Engineer: The target is the Complex 1 LYR protein domain-containing protein from Agaricomycetes.

Target sequence: MVNPPSRQHILHLYGSTLRAAKSFSSYNFRNYFVQRTRENFRNMQAEQDPGKLSHAYNEAVKELAVLRRSAMVNQLYGGWRLAVEEQSEVRERGEN

Starting nanobody, numbered sequentially along the chain: EVQLVESGGGLVQAGGSLRLSCVASGINSSLDFMAWYRQPPGNERDWVATIDDDGTSYADSVKGRFTVSRDNAKNTLYLQMNSLEPEDTATYYCWDPERDIWGQGTLVTVSS

Modelled complex:
């Protein structure tokens, strides 16, 4: 049996994930990730098995890391596209 | 940039009531998801209540006696504490989990 995460850890993860979801510039992505976050945490709050809860928490931590990177890319490409449109299409293929 | 300041603590007799306030300030401050915690003397910080878009929830030890609410126009979170007991003695903190910001706390002492 694993030790389940504390309520404070779960609430902090939920808050952090909401912040990341709210940072998407696209309305559709923002709305989708906010609603997904709410559902995931409602399911986590309802989970009675400490092992399943711990697994769900650890998976949600990994998903937050992915979400943060995706939100950053979304903001960068949005800003980049606006700048490219003003300056022309010359460097649209710059990969980093 | 976001700050939380609690107030309203003090000394009260058992059976009495207090209302705590937590004022959020700063650019982009929000009360969408907030919590109250308390730290009894010599003990760890305990969860008291949570408020979010889905509603409120309370620790079993305070349910029916404490009510959390908010006034978004004043950017203020409230904790109404009724039927206070000596075991409610603690420093009370508001917490913004989204930004991971805590207030400095307000001391509530309930005498028997």
């Amino acid at each position: 049996m694993v030790n389940p995460p504390s309520r404070q850890h779960i609430l902090h993860l939920y808050g952090s994930t909401l912040r990341a979801a709210k940072s998407f510039s696209s309305y559709n992505f923002r709305n989708y990730f906010v609603q997904r976050t709410r559902e995931n945490f409602r399911n986590m709050q309802a989970e009675q098995d400490p092992g399943k809860l711990s697994h769900a928490y650890n998976e949600a931590v990994k998903e937050l890391a992915v979400l943060r990177r995706s939100a950053m890319v979304n903001q960068l490409y949005g800003g980049w596209r606006l700048a490219v449109e003003e300056q022309s299409e010359v460097r649209e293929r710059g990969e980093n | 940039e976001v700050q939380l300041v609690e107030s309203g603590g003090g000394l009260v007799q058992a059976g009495g009531s207090l209302r705590l306030s937590c004022v959020a300030s700063g650019i982009n401050s929000s009360l969408d998801f907030m919590a109250w915690y308390r730290q009894p003397p010599g003990n760890e910080r305990d969860w008291v209540a949570t408020i979010d878009d889905d509603g409120t929830s309370y620790a079993d030890s305070v349910k029916g006696r404490f009510t959390v609410s908010r006034d978004n126009a004043k950017n203020t979170l409230y904790l109404q504490m009724n039927s206070l007991e000596p075991e409610d003695t603690a420093t009370y903190y508001c917490w913004d989990p989204e930004r991971d910001i805590w207030g400095q706390g307000t001391l509530v002492t309930v005498s028997s």

Analyst: All structures and binding outcomes here are computed predictions, not laboratory measurements.

Engineer: The binder's Asp100, in CDR3, rests against target His12. Would you expect Asp100Thr to destabilise the complex?

Analyst: No, predicted stability stays about the same. Threonine still meets His12. Elsewhere, binder Pro97 gains contact with target Leu11, while binder Asp53 loses packing against target Arg38 and binder Glu98 loses its salt bridge to target Lys22. The starting design remains the running best.

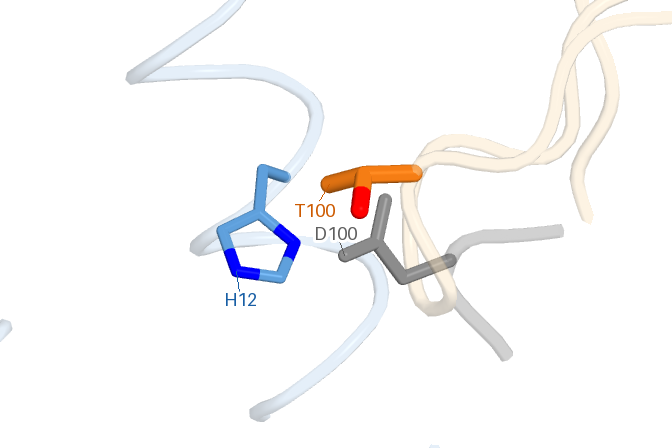
Asp100Thr beside target His12, with the old side chain gray, the new one orange and the target blue. The close-ups each come from a single predicted structure, whose polar contacts are dashed; a bond that most other predictions lack is treated as absent in the text.

Engineer: Binder Pro97, also in CDR3, only grazes target Leu11, His12, Gly15 and Ser16. Does Pro97Asn improve binding?

Analyst: No, predicted binding is far worse. The binder has no reliable placement, so new contacts cannot be read. A polar amide may be a poor match for the nonpolar Leu11.

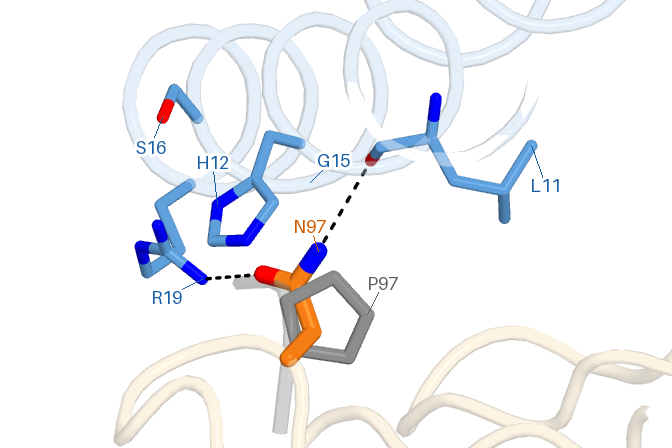
Pro97Asn with target Leu11, His12, Gly15, Ser16 and Arg19.

Engineer: Should I prioritize Pro97Lys, replacing that same lightly touching proline?

Analyst: No, expected binding falls sharply, with no dependable binding geometry. Lysine may suffer from bringing a positive charge to a nonpolar spot on an already basic surface.

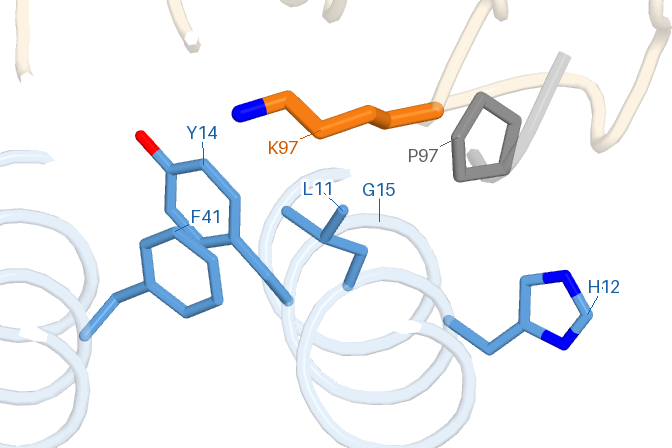
Pro97Lys with target Leu11, His12, Tyr14, Gly15 and Phe41.

Engineer: Tighter or looser after Asn28Gly, Pro97Val and Arg99Leu together? Besides the proline, this replaces Asn28 in CDR1, which has no lasting target contact, and Arg99 in CDR3, which brushes target Arg19.

Analyst: Tighter, by prediction, and this candidate becomes the running best. Val97 sits against target Leu11, and binder Asp100 gains a hydrogen bond to target His12. Gly28 makes no lasting contact, and Leu99 only brushes Arg19. Hydrophobic packing and less repulsion between arginines could both help, but no single substitution can be credited.

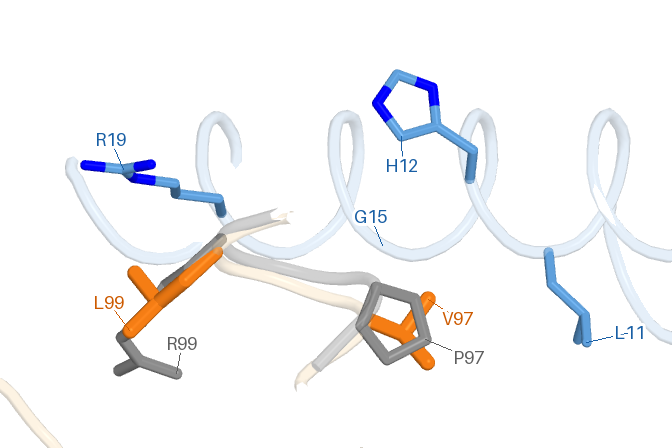
Pro97Val and Arg99Leu with target Leu11, His12, Gly15 and Arg19.

Engineer: Binder Asp32, in CDR1, forms a salt bridge with target Lys22, and Leu99 skims target Arg19. Do Asp32Trp and Leu99Tyr make the binder stickier?

Analyst: No, it is predicted to be far less sticky, and its position on the target is uncertain. Losing the charge pair is a plausible cause, though either bulky ring could also be hard to fit.

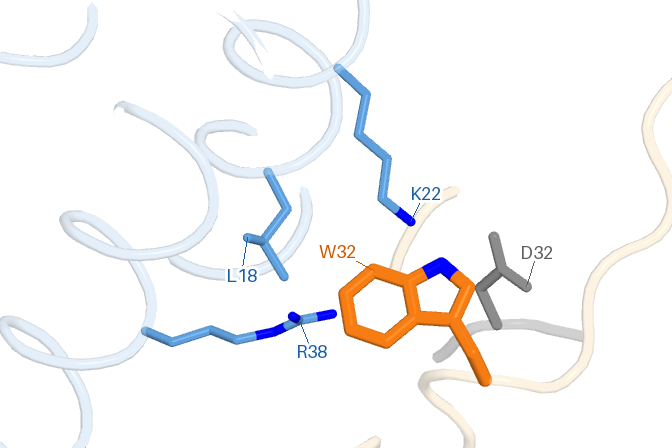
Asp32Trp with target Leu18, Lys22 and Arg38.

Engineer: Evaluate Trp95Asn, Val97Tyr and Leu99Tyr, all in CDR3: better, worse or equivalent? Trp95 lies across target Gln8, Leu11 and His12, Val97 meets Leu11, and Leu99 just reaches Arg19.

Analyst: A far worse binder, as modelled. Asn95 holds no steady contact, although Tyr97 meets Leu11 and Tyr99 leans on Arg19. Binder Glu98 shifts its packing from target Gly15 to Lys22, and framework Trp102 leaves target Gln8. The tyrosines probably cannot make up for the broad tryptophan ring, though its loss is not tested alone.

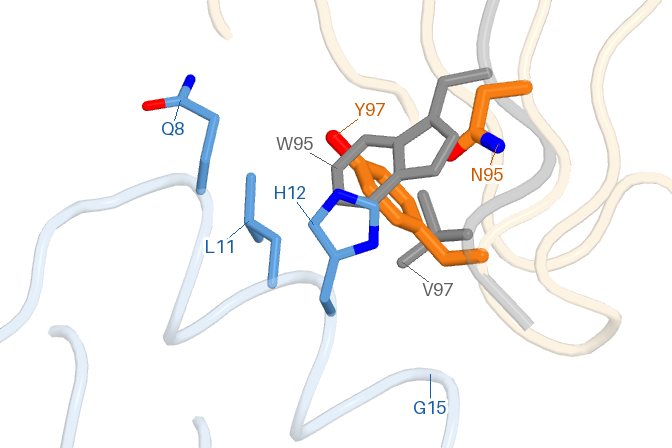
Val97Tyr and Trp95Asn with target Gln8, Leu11, His12 and Gly15.

Engineer: Binder Phe33, in CDR1, covers target Leu11, Tyr14, Gly15 and Leu18, and Val97 also touches Leu11. Would Phe33Tyr with Val97Leu destabilise the complex?

Analyst: No, the complex is likely stabilised, and both substitutions join the running best. Tyr33 keeps Tyr14 and Leu18, while Leu11 is met by Leu97 and now framework Tyr37. Binder Asp52 gains a hydrogen bond to target Tyr14, binder Glu98 moves its packing from target Gly15 to Lys22, and binder Asp100 loses packing against target His12 but keeps its hydrogen bond. The longer leucine may fill space that the ring leaves near Leu11.

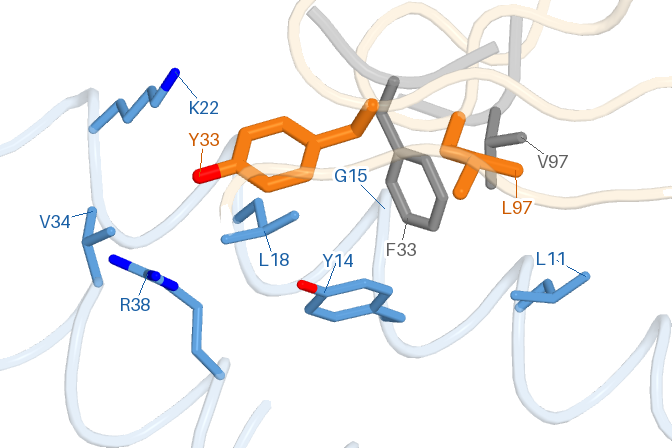
Phe33Tyr and Val97Leu with target residues including Leu11, Tyr14, Gly15 and Leu18.

Engineer: Binder Leu97 now rests on target Leu11. Does going back with Leu97Val, keeping Tyr33, improve binding?

Analyst: No, computed binding is far worse, with no trustworthy arrangement of the complex. Valine is acceptable alongside Phe33, so the two positions appear coupled: with Tyr33, the binder seems to need leucine's extra reach.

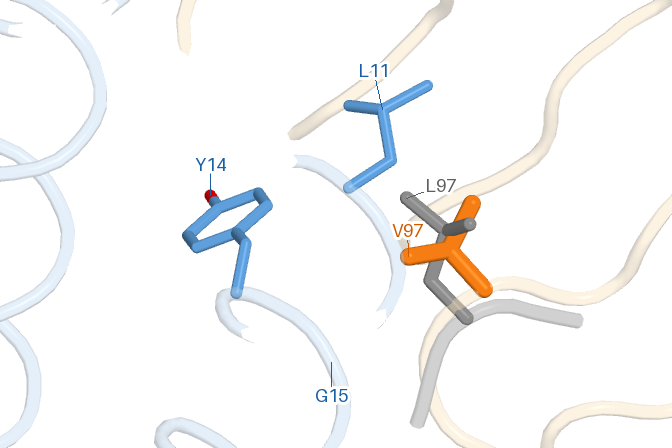
Leu97Val with target Leu11, Tyr14 and Gly15.

Engineer: Should I prioritize Leu97Ser with Glu98Ser? The leucine contacts target Leu11, and the glutamate lies against target Lys22 in a salt bridge.

Analyst: No, predicted binding falls a long way. Ser97 still touches Leu11 and makes a backbone hydrogen bond to target His12, while Ser98 meets target Gly15 and Arg19. Binder Tyr33 trades target Tyr14 for Gly15 and a hydrogen bond to Lys22, Leu99 settles against Arg19, and framework Tyr37 loses target Gln8 and Leu11. The new contacts apparently do not repay the lost hydrophobic bulk and charge pair.

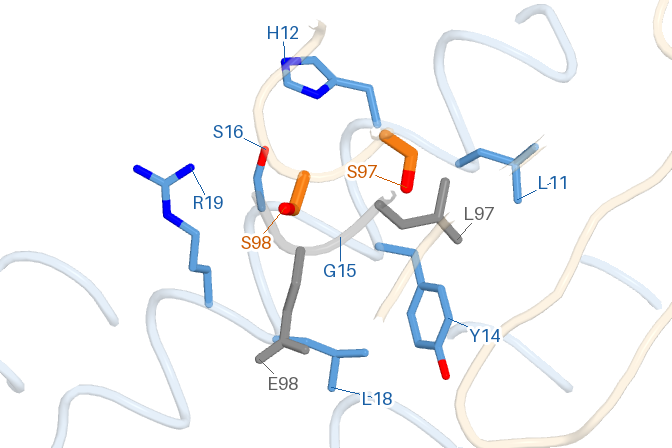
Glu98Ser and Leu97Ser with target residues including Leu11, His12, Gly15 and Arg19.

Engineer: Tighter or looser after Glu98Tyr, Leu99Glu and Asp100Thr? In order, the old residues pair with target Lys22, graze Arg19 and hydrogen-bond to His12.

Analyst: Much looser in the prediction, which cannot place the binder with confidence. Removing the salt bridge and altering the partner of His12 may both cost something, but the three effects cannot be separated.

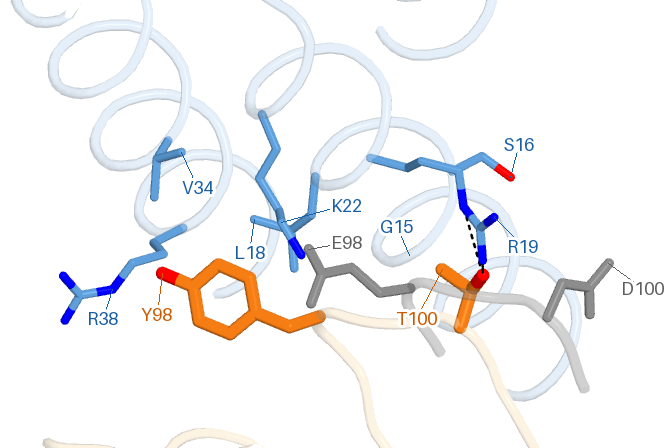
Glu98Tyr and Asp100Thr with target residues including Gly15, Leu18, Arg19 and Lys22.

Engineer: Binder Asp53, in CDR2, lies against target Arg38 in a salt bridge, and Asp100 bonds to target His12. Do Asp53Ala and Asp100Thr make it stickier?

Analyst: No, far less sticky is the expectation, and no clear binding mode emerges. Asp100Thr is roughly neutral in the starting design, which points toward the lost Arg38 pairing. However, Asp100 has since gained its hydrogen bond and may matter more now.

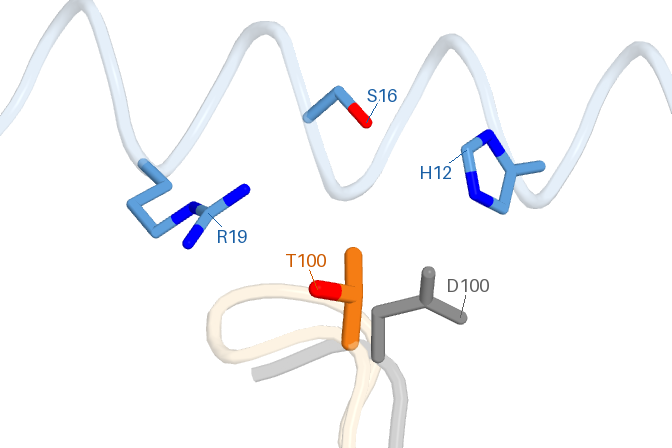
Asp100Thr with target His12, Ser16 and Arg19.

Engineer: How do you rate Asp54Ser, Leu97Arg and Leu99Ser? Asp54, in CDR2, bridges target Arg38 and Arg42, Leu97 meets target Leu11, and Leu99 skims Arg19.

Analyst: A far worse binder by prediction, with a placement too uncertain to give contacts. Removing an acid and adding an arginine probably suits this basic surface poorly, and Leu11 also loses a hydrophobic partner.

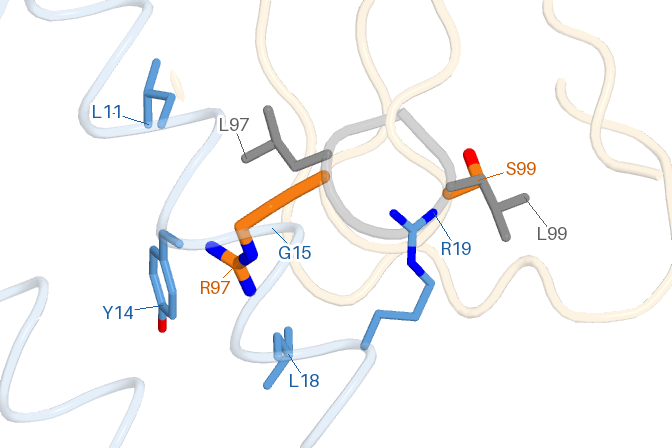
Leu97Arg and Leu99Ser with target Leu11, Tyr14, Gly15, Leu18 and Arg19.

Engineer: Would you expect Asp32Tyr with Leu97Asp to destabilise the complex? They replace a salt bridge partner of target Lys22 and a packing partner of target Leu11.

Analyst: Yes, it is likely destabilised a great deal, and no reliable geometry results. The binder's net charge is unchanged, which suggests that location matters: an acid is taken from beside a lysine and put beside a leucine.

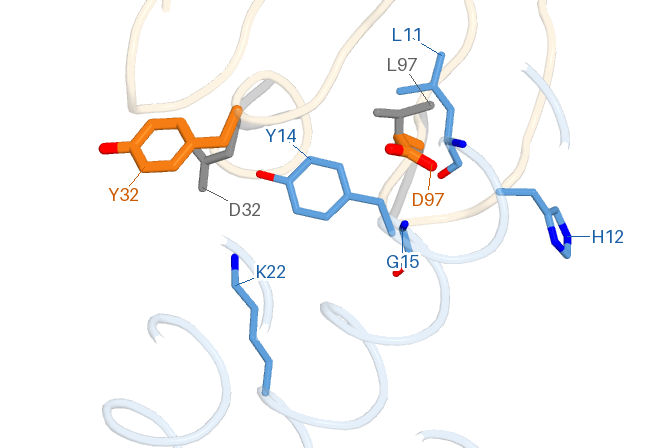
Leu97Asp and Asp32Tyr laid onto the earlier design's pose, with target Leu11, His12, Tyr14, Gly15 and Lys22.

Engineer: Binder Leu99 has only glancing contact with target Arg19. Does Leu99Ile make it bind better?

Analyst: No, it is predicted to bind worse. Isoleucine touches Arg19 just as lightly, so the contacts do not explain the drop.

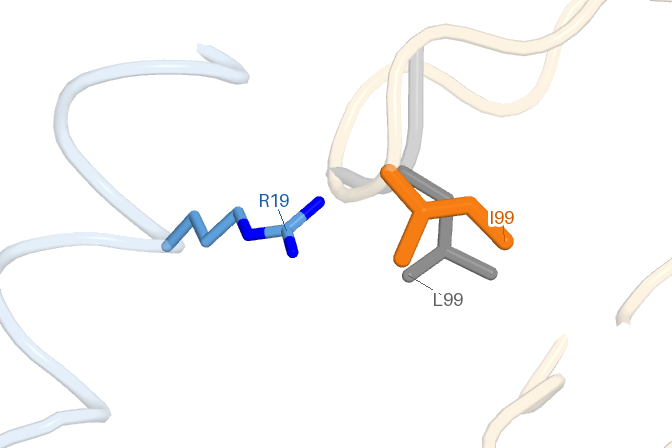
Leu99Ile beside target Arg19.

Engineer: Should I prioritize Asp52Glu, Asp54Ser and Leu99Glu together? Asp52, in CDR2, hydrogen-bonds to target Tyr14, Asp54 pairs with target Arg38 and Arg42, and Leu99 grazes Arg19.

Analyst: No, expected binding drops steeply, and the binder has no convincing position. Losing the salt bridges of Asp54 is one possible reason, although either glutamate could also contribute.

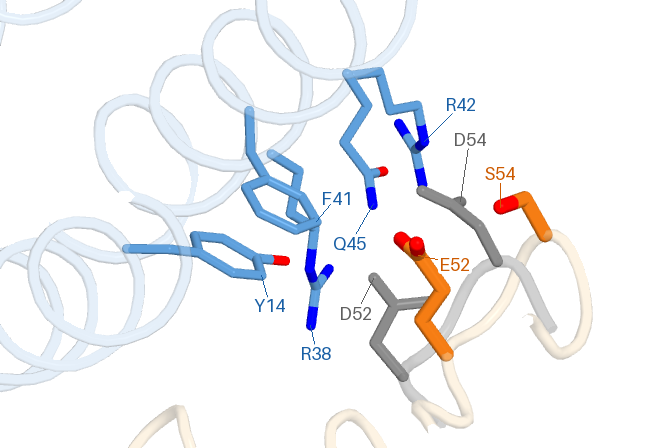
Asp52Glu and Asp54Ser with target Tyr14, Arg38, Phe41, Arg42 and Gln45.

Engineer: Tighter or looser after Asp52Met, replacing the acid that bonds to target Tyr14?

Analyst: Much looser, as computed. Methionine lies against Tyr14 without the hydrogen bond. Binder Tyr37 also loses target Leu11, and binder Asp53 loses its packing against target Arg38. Nonpolar contact seems a poor replacement for a carboxylate near a tyrosine hydroxyl and arginines.

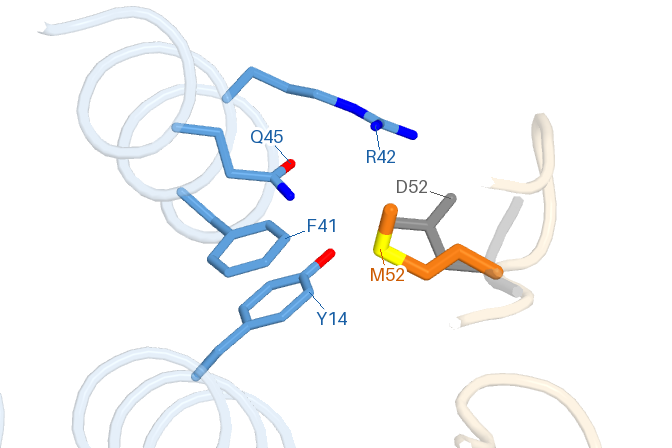
Asp52Met with target Tyr14, Phe41, Arg42 and Gln45.

Engineer: Does Asp52Glu alone, at that same contact with target Tyr14, make the binder stickier?

Analyst: Yes, it is predicted to be stickier and becomes the running best. Glu52 keeps the hydrogen bond, adds packing against Tyr14 and forms a salt bridge with target Arg42, though binder Tyr37 loses target Leu11. The extra methylene probably lets the acid reach both partners. This also suggests that the earlier candidate containing Asp52Glu suffers from Asp54Ser, Leu99Glu or both.

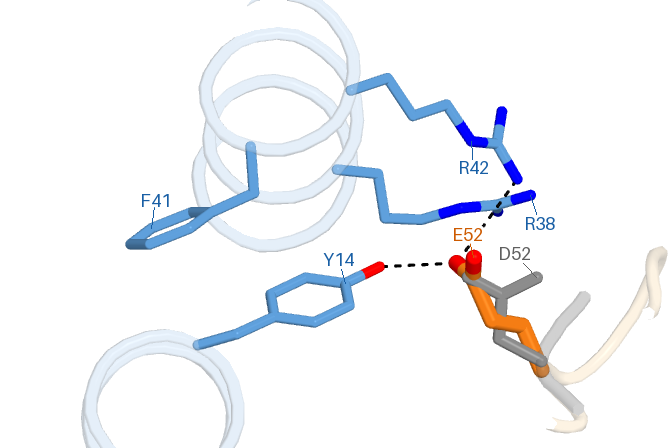
Asp52Glu with target Tyr14, Arg38, Phe41 and Arg42.

Engineer: Binder Ser29, in CDR1, has no consistent contact with the target. Is Ser29Ala better, worse or equivalent?

Analyst: About equivalent in the prediction. Alanine makes no consistent contact either, which probably explains the indifference. The running best keeps its serine.

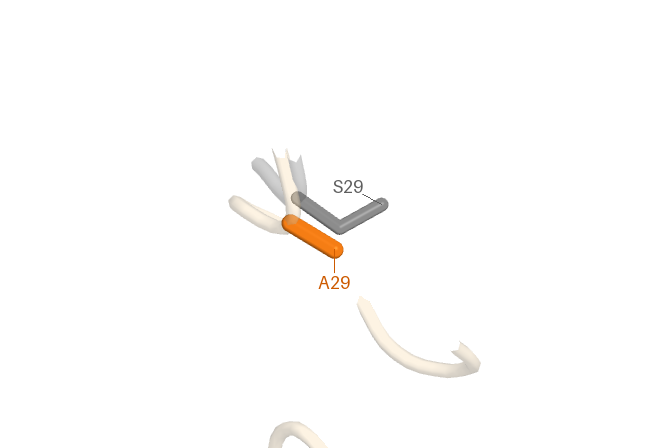
Ser29Ala, with no target residue near enough to be drawn.

Engineer: Which design is best overall?

Analyst: The one carrying Asn28Gly, Phe33Tyr, Asp52Glu, Pro97Leu and Arg99Leu relative to the start. It is predicted to bind far better than the starting nanobody, with a confidently modelled interface.

Final sequence: EVQLVESGGGLVQAGGSLRLSCVASGIGSSLDYMAWYRQPPGNERDWVATIEDDGTSYADSVKGRFTVSRDNAKNTLYLQMNSLEPEDTATYYCWDLELDIWGQGTLVTVSS

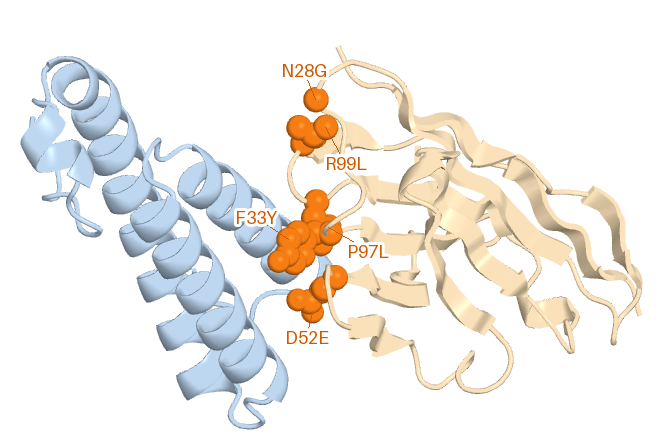
The whole final complex, with the target pale blue, the binder pale orange and side chains that differ from the start as orange spheres.

Engineer: What does this target want from a binder?

Analyst: The predictions favor hydrophobic packing on its helices, with acids placed to meet its basic residues. For packing, binder Trp95 spans target Gln8, Leu11 and His12. Binder Leu97 covers target Leu11 and is favored together with Tyr33, which sits on target Tyr14 and Leu18. Framework Tyr37 and Trp102 meet target Gln8, and Trp47 meets target Arg7, though none of these three is varied.

Among the binder's acids, Asp32 and Glu98 pair with target Lys22, Asp53 with Arg38, and Asp54 with Arg38 and Arg42. Position 52 favors glutamate, long enough to reach both target Tyr14 and Arg42. Binder Asp100 hydrogen-bonds to target His12.

The predictions argue against polar or charged residues at binder position 97, valine there alongside Tyr33, methionine at 52 and isoleucine at 99. They also favor keeping Trp95 and the acids at 32, 53, 54 and 98, although that evidence comes only from combined substitutions.